Researcher: This site on a LexA repressor DNA-binding domain-containing protein from Enterococcus mixes greasy and charged side chains along its helices. How can a nanobody cover the former while accommodating the latter?

The target sequence is MLRRDRIIVFIDSYMREQGCSPTVREICANEGIKTTSLIHRHLVRLEKKGLLYRERRFQSRGLRFTDKGRAYVSEVKESELMAVQSE

The starting nanobody is QVQLVESGGGLVQAGGSLRLSCAASGNIGDVYLVGWYRQTPGSQRELVATILIRSSSGAGNTNYVDSVKGRFTISGDNAKNTVYLQMSSLKPEDTAVYYCNLVLLDPFSGRRQDYWGQGTQVTVSS

Computed backbone of the complex, before any changes:
Amino acid sequence: MLRRDRIIVFIDSYMREQGCSPTVREICANEGIKTTSLIHRHLVRLEKKGLLYRERRFQSRGLRFTDKGRAYVSEVKESELMAVQSE
Amino acid sequence: QVQLVESGGGLVQAGGSLRLSCAASGNIGDVYLVGWYRQTPGSQRELVATILIRSSSGAGNTNYVDSVKGRFTISGDNAKNTVYLQMSSLKPEDTAVYYCNLVLLDPFSGRRQDYWGQGTQVTVSS
């Protein structure tokens, strides 16, 4: 699974379990990354693709899914679950 | 952790029907894959059917091995966390131990986790 796809799956899972979006630091911790710049770059790309947006009033926990983003996360999870049945 | 309890096996005449159940308990998440497998002595366990389950909407994609298409139907009941295999037009070659398999993704590591039931015997007499 690509890092981008792990990040978007983690955001979805975090929201379902915690009731809020993760911070960039929490995403970094899940990926084993010490600096935030790589994660910020991935998030900008996801926003440009129309999968995520930021709600300013929630500051560091302002990441939100679009409808397109929710559909994409479902596809990623389903693909990963079905991917390796041959080995 | 996840626990699976299979039921519904037994002895049936050829042409008959059985319904297998696989009840899941524990933390299974928002989307998971359930499969039915079967095994005869001296052979490898083989896939029979799979169903993708979404906690929000129920059953998703189903797949079947060619030998059971049109005879077996896999379905889910989210209220009971249970997946069924409805077997119809049974043939003696369907005789096997049937196993339920559940696959989920760890929400943090992203790794697949597989769980297996103990199996239920299906015997089809001619």

Modeller: The structures, and every verdict on stronger, weaker or unchanged binding, are computed rather than measured. Each design is compared with the parent sequence, meaning the best nanobody so far.

Researcher: What does Pro107Met/Phe108Leu in CDR3 do?

Modeller: Predicted affinity is about the same, so the parent sequence stays. Met107 gains a backbone hydrogen bond to target Ser13, but Leu108 only grazes target Phe10, Glu17 and Asn30, which the phenylalanine engages. Gains and losses may cancel.

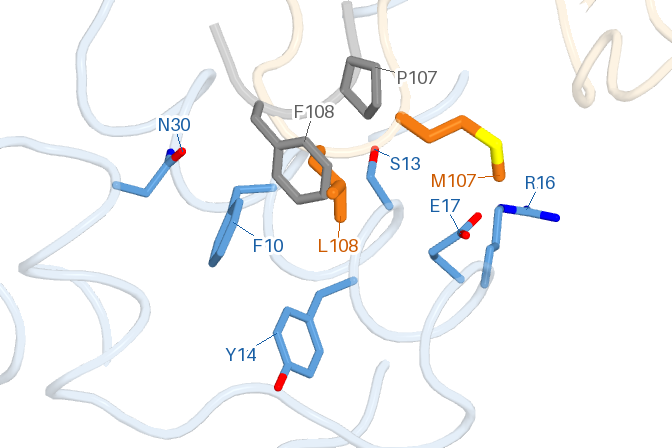
Pro107Met/Phe108Leu near target Phe10, Ser13, Glu17 and Asn30, with old side chains gray, new ones orange and target residues blue. The close-ups each come from a single predicted structure, whose polar contacts are dashed; the text goes by what most predictions agree on, which may be fewer bonds.

Researcher: And Arg54Thr/Arg112Glu, in CDR2 and CDR3?

Modeller: Predicted affinity is much lower, with no reliable binding geometry. In the parent sequence, Arg54 forms a salt bridge with target Glu78 and Arg112 rests on target Val84. Removing positive charges and adding a negative one probably suits this acidic helix poorly.

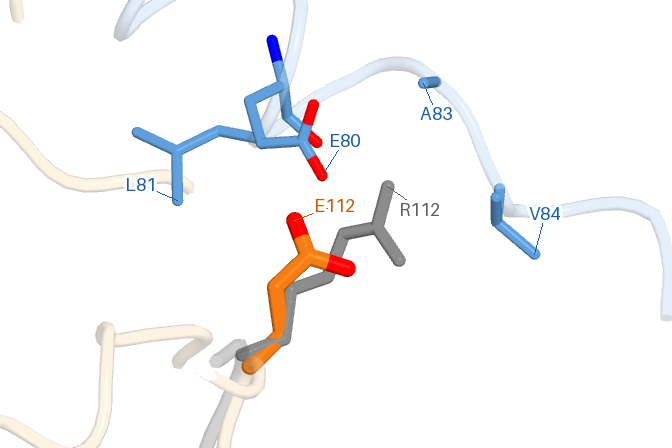
Arg112Glu, overlaid on the parent pose, near target Glu80 and Val84.

Researcher: What about Val31Ile/Ser109Thr?

Modeller: Predicted affinity hardly moves, and neither mutation is kept. In CDR1, Ile31 retains valine's contacts with target Lys77 and Leu81 and also reaches Glu78, without evident benefit.

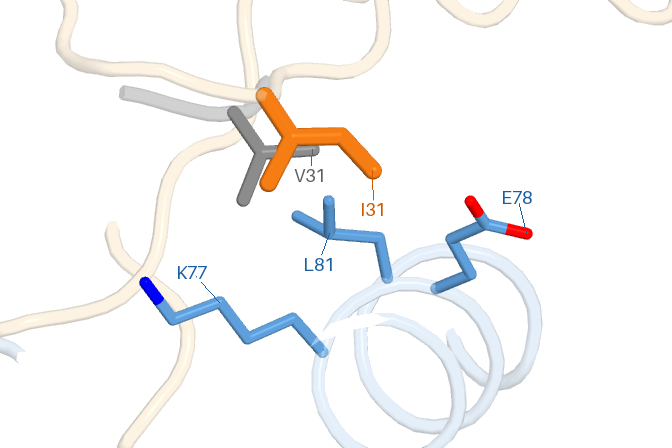
Val31Ile beside target Lys77, Glu78 and Leu81.

Researcher: And Ser109Thr alone?

Modeller: Predicted affinity is similar, so serine stays. This CDR3 residue has no stable target contact, and threonine merely brushes target Arg6.

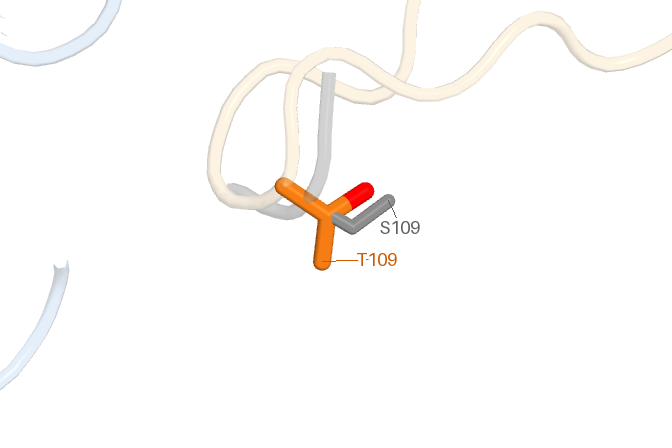
Ser109Thr, with no target residue near enough to draw.

Researcher: How does Leu33Gln/Arg112Tyr fare?

Modeller: It has far lower predicted affinity and cannot be placed confidently. The parent's Leu33, in CDR1, lies against target Leu81 and Met82, where a polar amide is probably unwelcome. Replacing Arg112 beside target Val84 could equally be responsible.

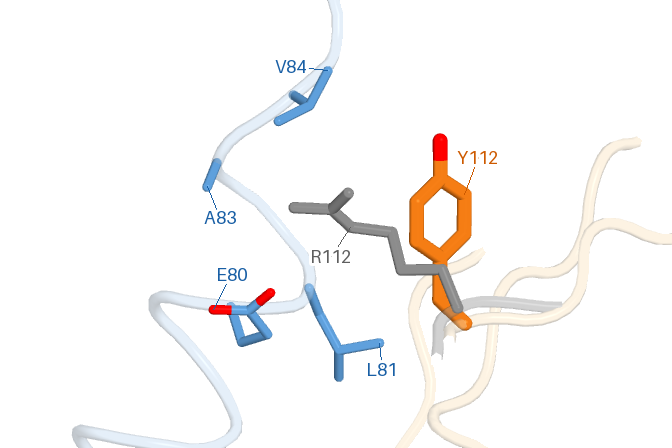
Arg112Tyr, overlaid on the parent pose, near target Glu80 and Val84.

Researcher: What happens with Asp30Glu/Leu52Asn?

Modeller: Predicted affinity is much lower, and the pose is uncertain. In the parent's CDR1, Asp30 forms salt bridges with target Arg16 and Lys77, while CDR2's Leu52 meets target Glu78 and Leu81. The longer acid may fit poorly, or asparagine may sacrifice hydrophobic contact.

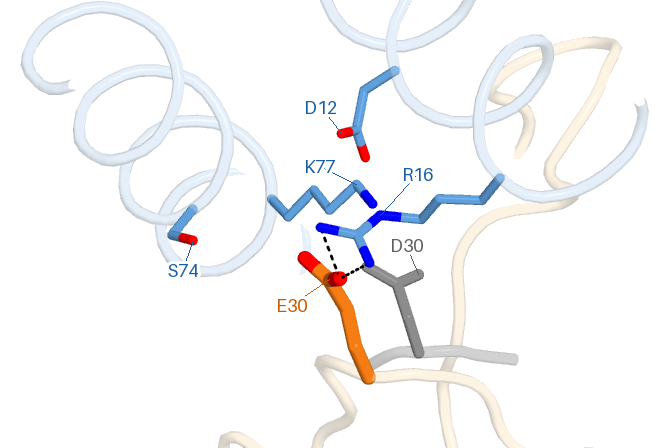
Asp30Glu among target Asp12, Arg16 and Lys77.

Researcher: What about Leu105Phe in CDR3?

Modeller: Predicted affinity is much higher, and this becomes the parent sequence. Both side chains contact target Lys77, Glu80 and Leu81, but the broad ring plausibly covers the leucine and the charged residues' carbon stems better. Elsewhere, binder Asn27 gains a hydrogen bond to target Glu17 and binder Leu33 reaches target Val84 and Gln85, although binder Phe108 loses its packing against target Phe10.

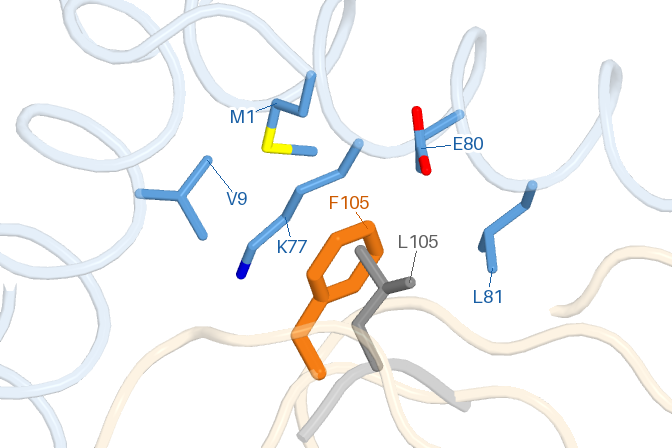
Leu105Phe beside target Lys77, Glu80 and Leu81.

Researcher: And Asp106Ser/Ser109Thr, in the same loop?

Modeller: This design has higher predicted affinity, so both mutations carry forward. The contacts don't explain why: before and after, binder position 106 skims target Ser13 and position 109 makes a backbone hydrogen bond to target Asn30. Ser109Thr alone is neutral in the starting sequence, but that background differs, so neither mutation can take the credit.

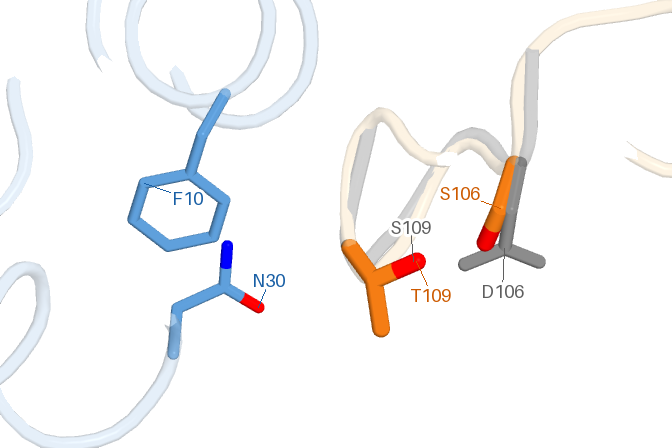
Asp106Ser/Ser109Thr with target Phe10 and Asn30.

Researcher: What does Phe105Tyr/Phe108Ile do?

Modeller: Predicted affinity is far lower. Tyr105 trades target Glu80 for Met1, Ile108 loses the ring's contact with target Glu17, and binder Arg112 loses the salt bridge it now makes with target Glu80. Either the added hydroxyl or the missing ring could unsettle the loop.

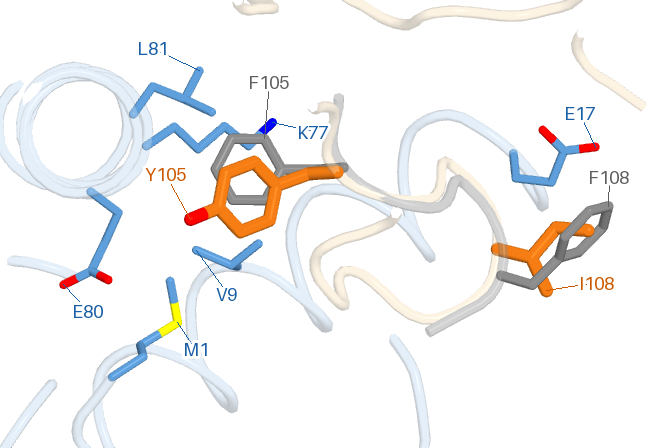
Phe105Tyr/Phe108Ile with target Met1, Glu17, Lys77, Glu80 and Leu81.

Researcher: And Pro107Phe/Gly110Ala, both in CDR3?

Modeller: The result is much lower predicted affinity. Yet glancing contacts become closer, with Phe107 against target Ser13 and Glu17 and Ala110 against target Val9, so contacts don't account for it. The loop's shape may depend on proline's rigidity or glycine's backbone freedom.

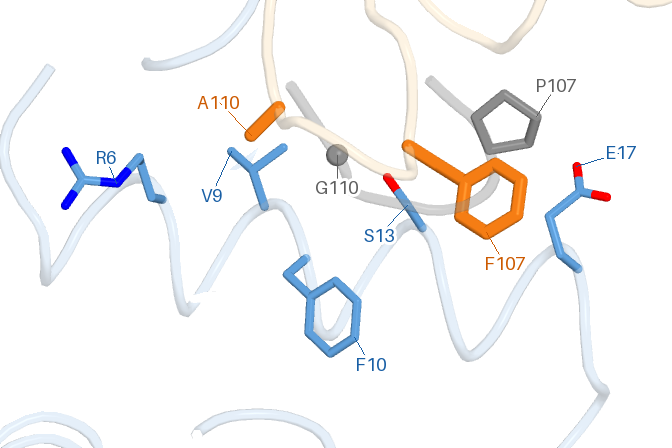
Pro107Phe/Gly110Ala near target Val9, Ser13 and Glu17.

Researcher: How about Thr50Ser in CDR2?

Modeller: Predicted affinity is essentially unchanged, and threonine stays. Both residues touch and hydrogen-bond to target Gln85, suggesting that the methyl group is dispensable.

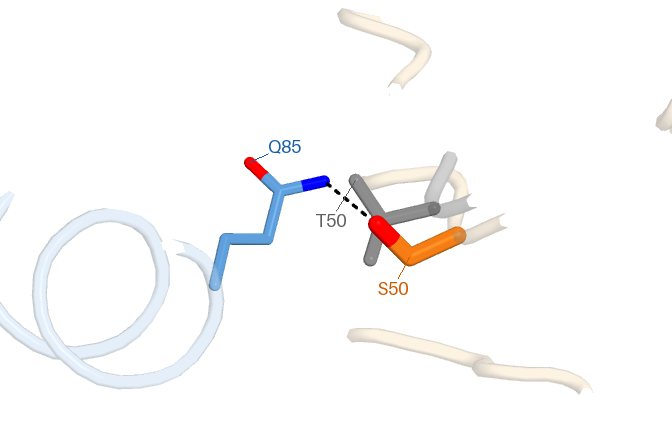
Thr50Ser beside target Gln85.

Researcher: What follows from Gly110Thr/Arg112Asn?

Modeller: Far lower predicted affinity, without a dependable pose. The parent's Arg112 pairs with target Glu80 and leans on Val84, which short, neutral asparagine is unlikely to reproduce. Threonine may also crowd the space where Gly110 skirts target Val9, Phe10 and Ser13.

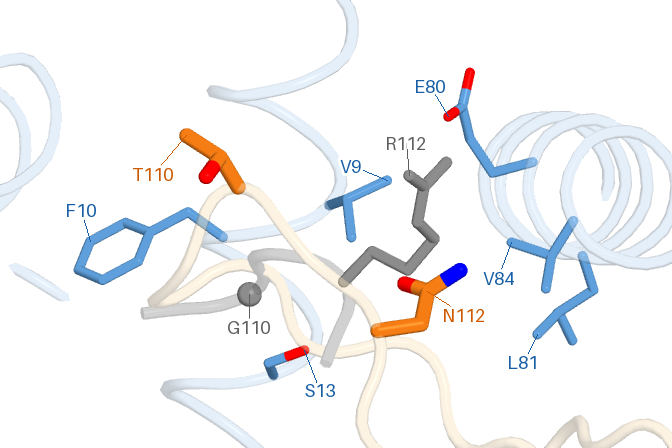
Gly110Thr/Arg112Asn with target Val9, Phe10, Ser13, Glu80 and Val84.

Researcher: And Arg112Tyr by itself?

Modeller: Predicted affinity is much lower, and no convincing complex emerges. This isolates binder position 112. Arginine offers both a charge for target Glu80 and a flexible carbon stem for Val84, and tyrosine apparently cannot replace that combination.

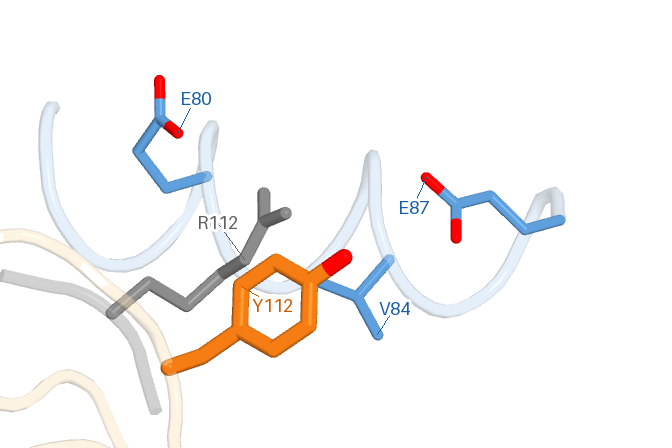
Arg112Tyr near target Glu80, Val84 and Glu87.

Researcher: What about Tyr32Ala in CDR1?

Modeller: Predicted affinity holds roughly level, and the parent sequence stands. Either residue only grazes target Leu81, so the ring seems to contribute little. Binder Asn27 also loses its hydrogen bond to target Glu17 at no apparent cost.

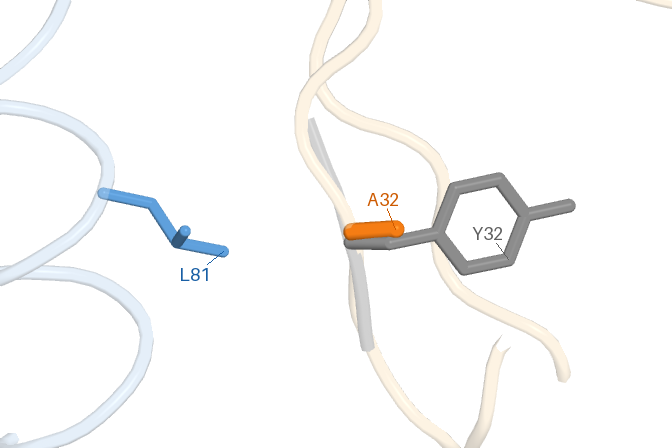
Tyr32Ala near target Leu81.

Researcher: How does Leu52Val/Gly110Asp compare?

Modeller: Its predicted affinity is far lower. The shorter Val52 keeps target Glu78 but loses Leu81, as does binder Val31 with that leucine. Asp110 brushes target Met1 and Arg6 instead of glycine's neighbours, and binder Thr109 loses its bond to target Asn30. Thinner hydrophobic cover and a displaced CDR3 are both plausible causes.

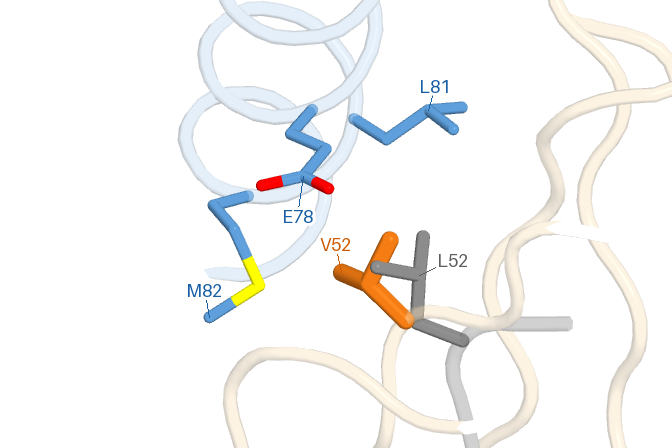
Leu52Val beside target Glu78, Leu81 and Met82.

Researcher: And Leu52Ile?

Modeller: Predicted affinity is comparable, so leucine remains. Ile52 exchanges target Glu78 for Met82 and Gln85 while keeping Leu81, though binder Val31 loses its own contact there. An equally large hydrophobic side chain seems acceptable.

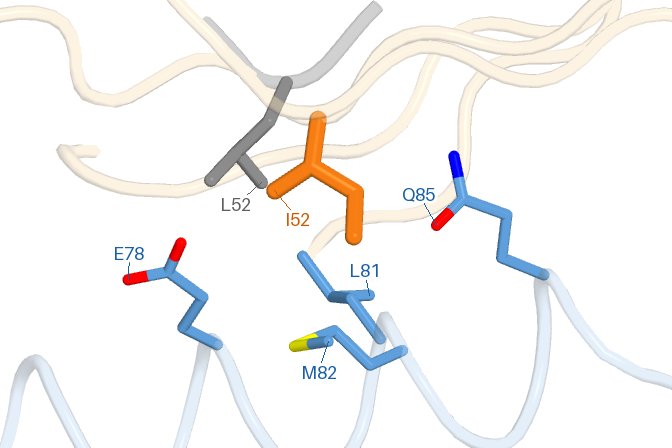
Leu52Ile with target Glu78, Leu81, Met82 and Gln85.

Researcher: What does Arg111Thr in CDR3 do?

Modeller: Predicted affinity is lower, so arginine stays. Arg111 forms a salt bridge with target Glu31 and a hydrogen bond to the backbone of target Asn30, whereas threonine makes no lasting contact. Those bonds appear to outweigh any repulsion from nearby target Arg6.

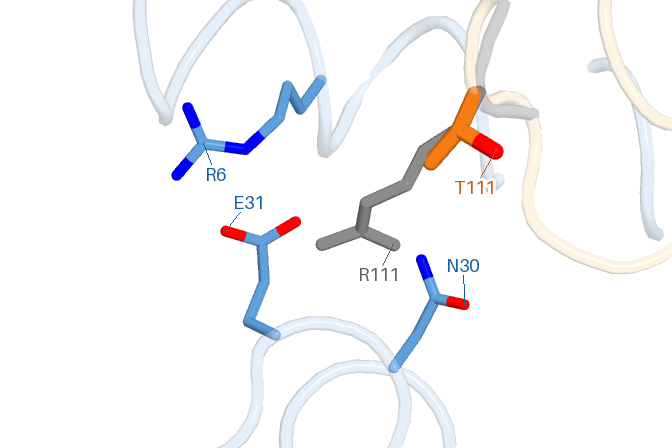
Arg111Thr near target Arg6, Asn30 and Glu31.

Researcher: Which design is best overall?

Modeller: Leu105Phe/Asp106Ser/Ser109Thr, with much higher predicted affinity than the start and a confidently modelled interface.

Its sequence is QVQLVESGGGLVQAGGSLRLSCAASGNIGDVYLVGWYRQTPGSQRELVATILIRSSSGAGNTNYVDSVKGRFTISGDNAKNTVYLQMSSLKPEDTAVYYCNLVLFSPFTGRRQDYWGQGTQVTVSS

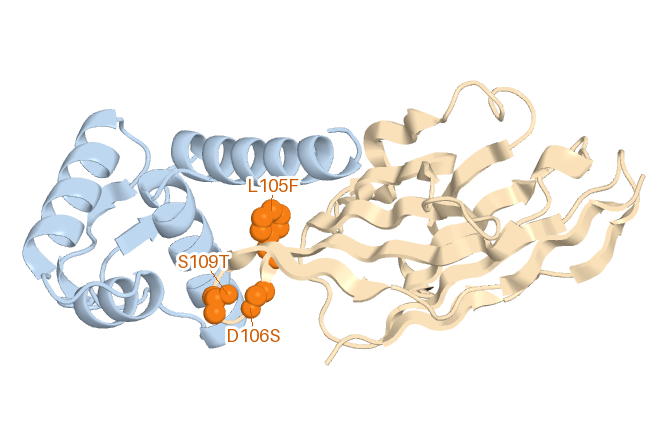
The final complex, with the target pale blue, the binder pale orange and the Leu105Phe/Asp106Ser/Ser109Thr side chains as orange spheres.

Researcher: So what does this target want from a binder?

Modeller: The predictions favor hydrophobic cover around target Leu81, supplied by binder Val31, Leu33, Val103, leucine or isoleucine at 52, and especially phenylalanine at 105. Around this they favor complementary charges: binder Asp30 with target Arg16 and Lys77, and binder Arg54, Arg111 and Arg112 with target Glu78, Glu31 and Glu80, respectively. Among these charges, single mutations support only Arg111 and Arg112. Binder Ser106 and Thr109 are favored together, and either serine or threonine at 50 serves target Gln85.

The predictions argue against giving up Arg111 or Arg112. Less certainly, since the mutations come in pairs, they disfavor polar residues at binder positions 33 and 52, a shorter side chain at 52, and anything larger than glycine at 110. Extra contacts alone do not ensure higher predicted affinity.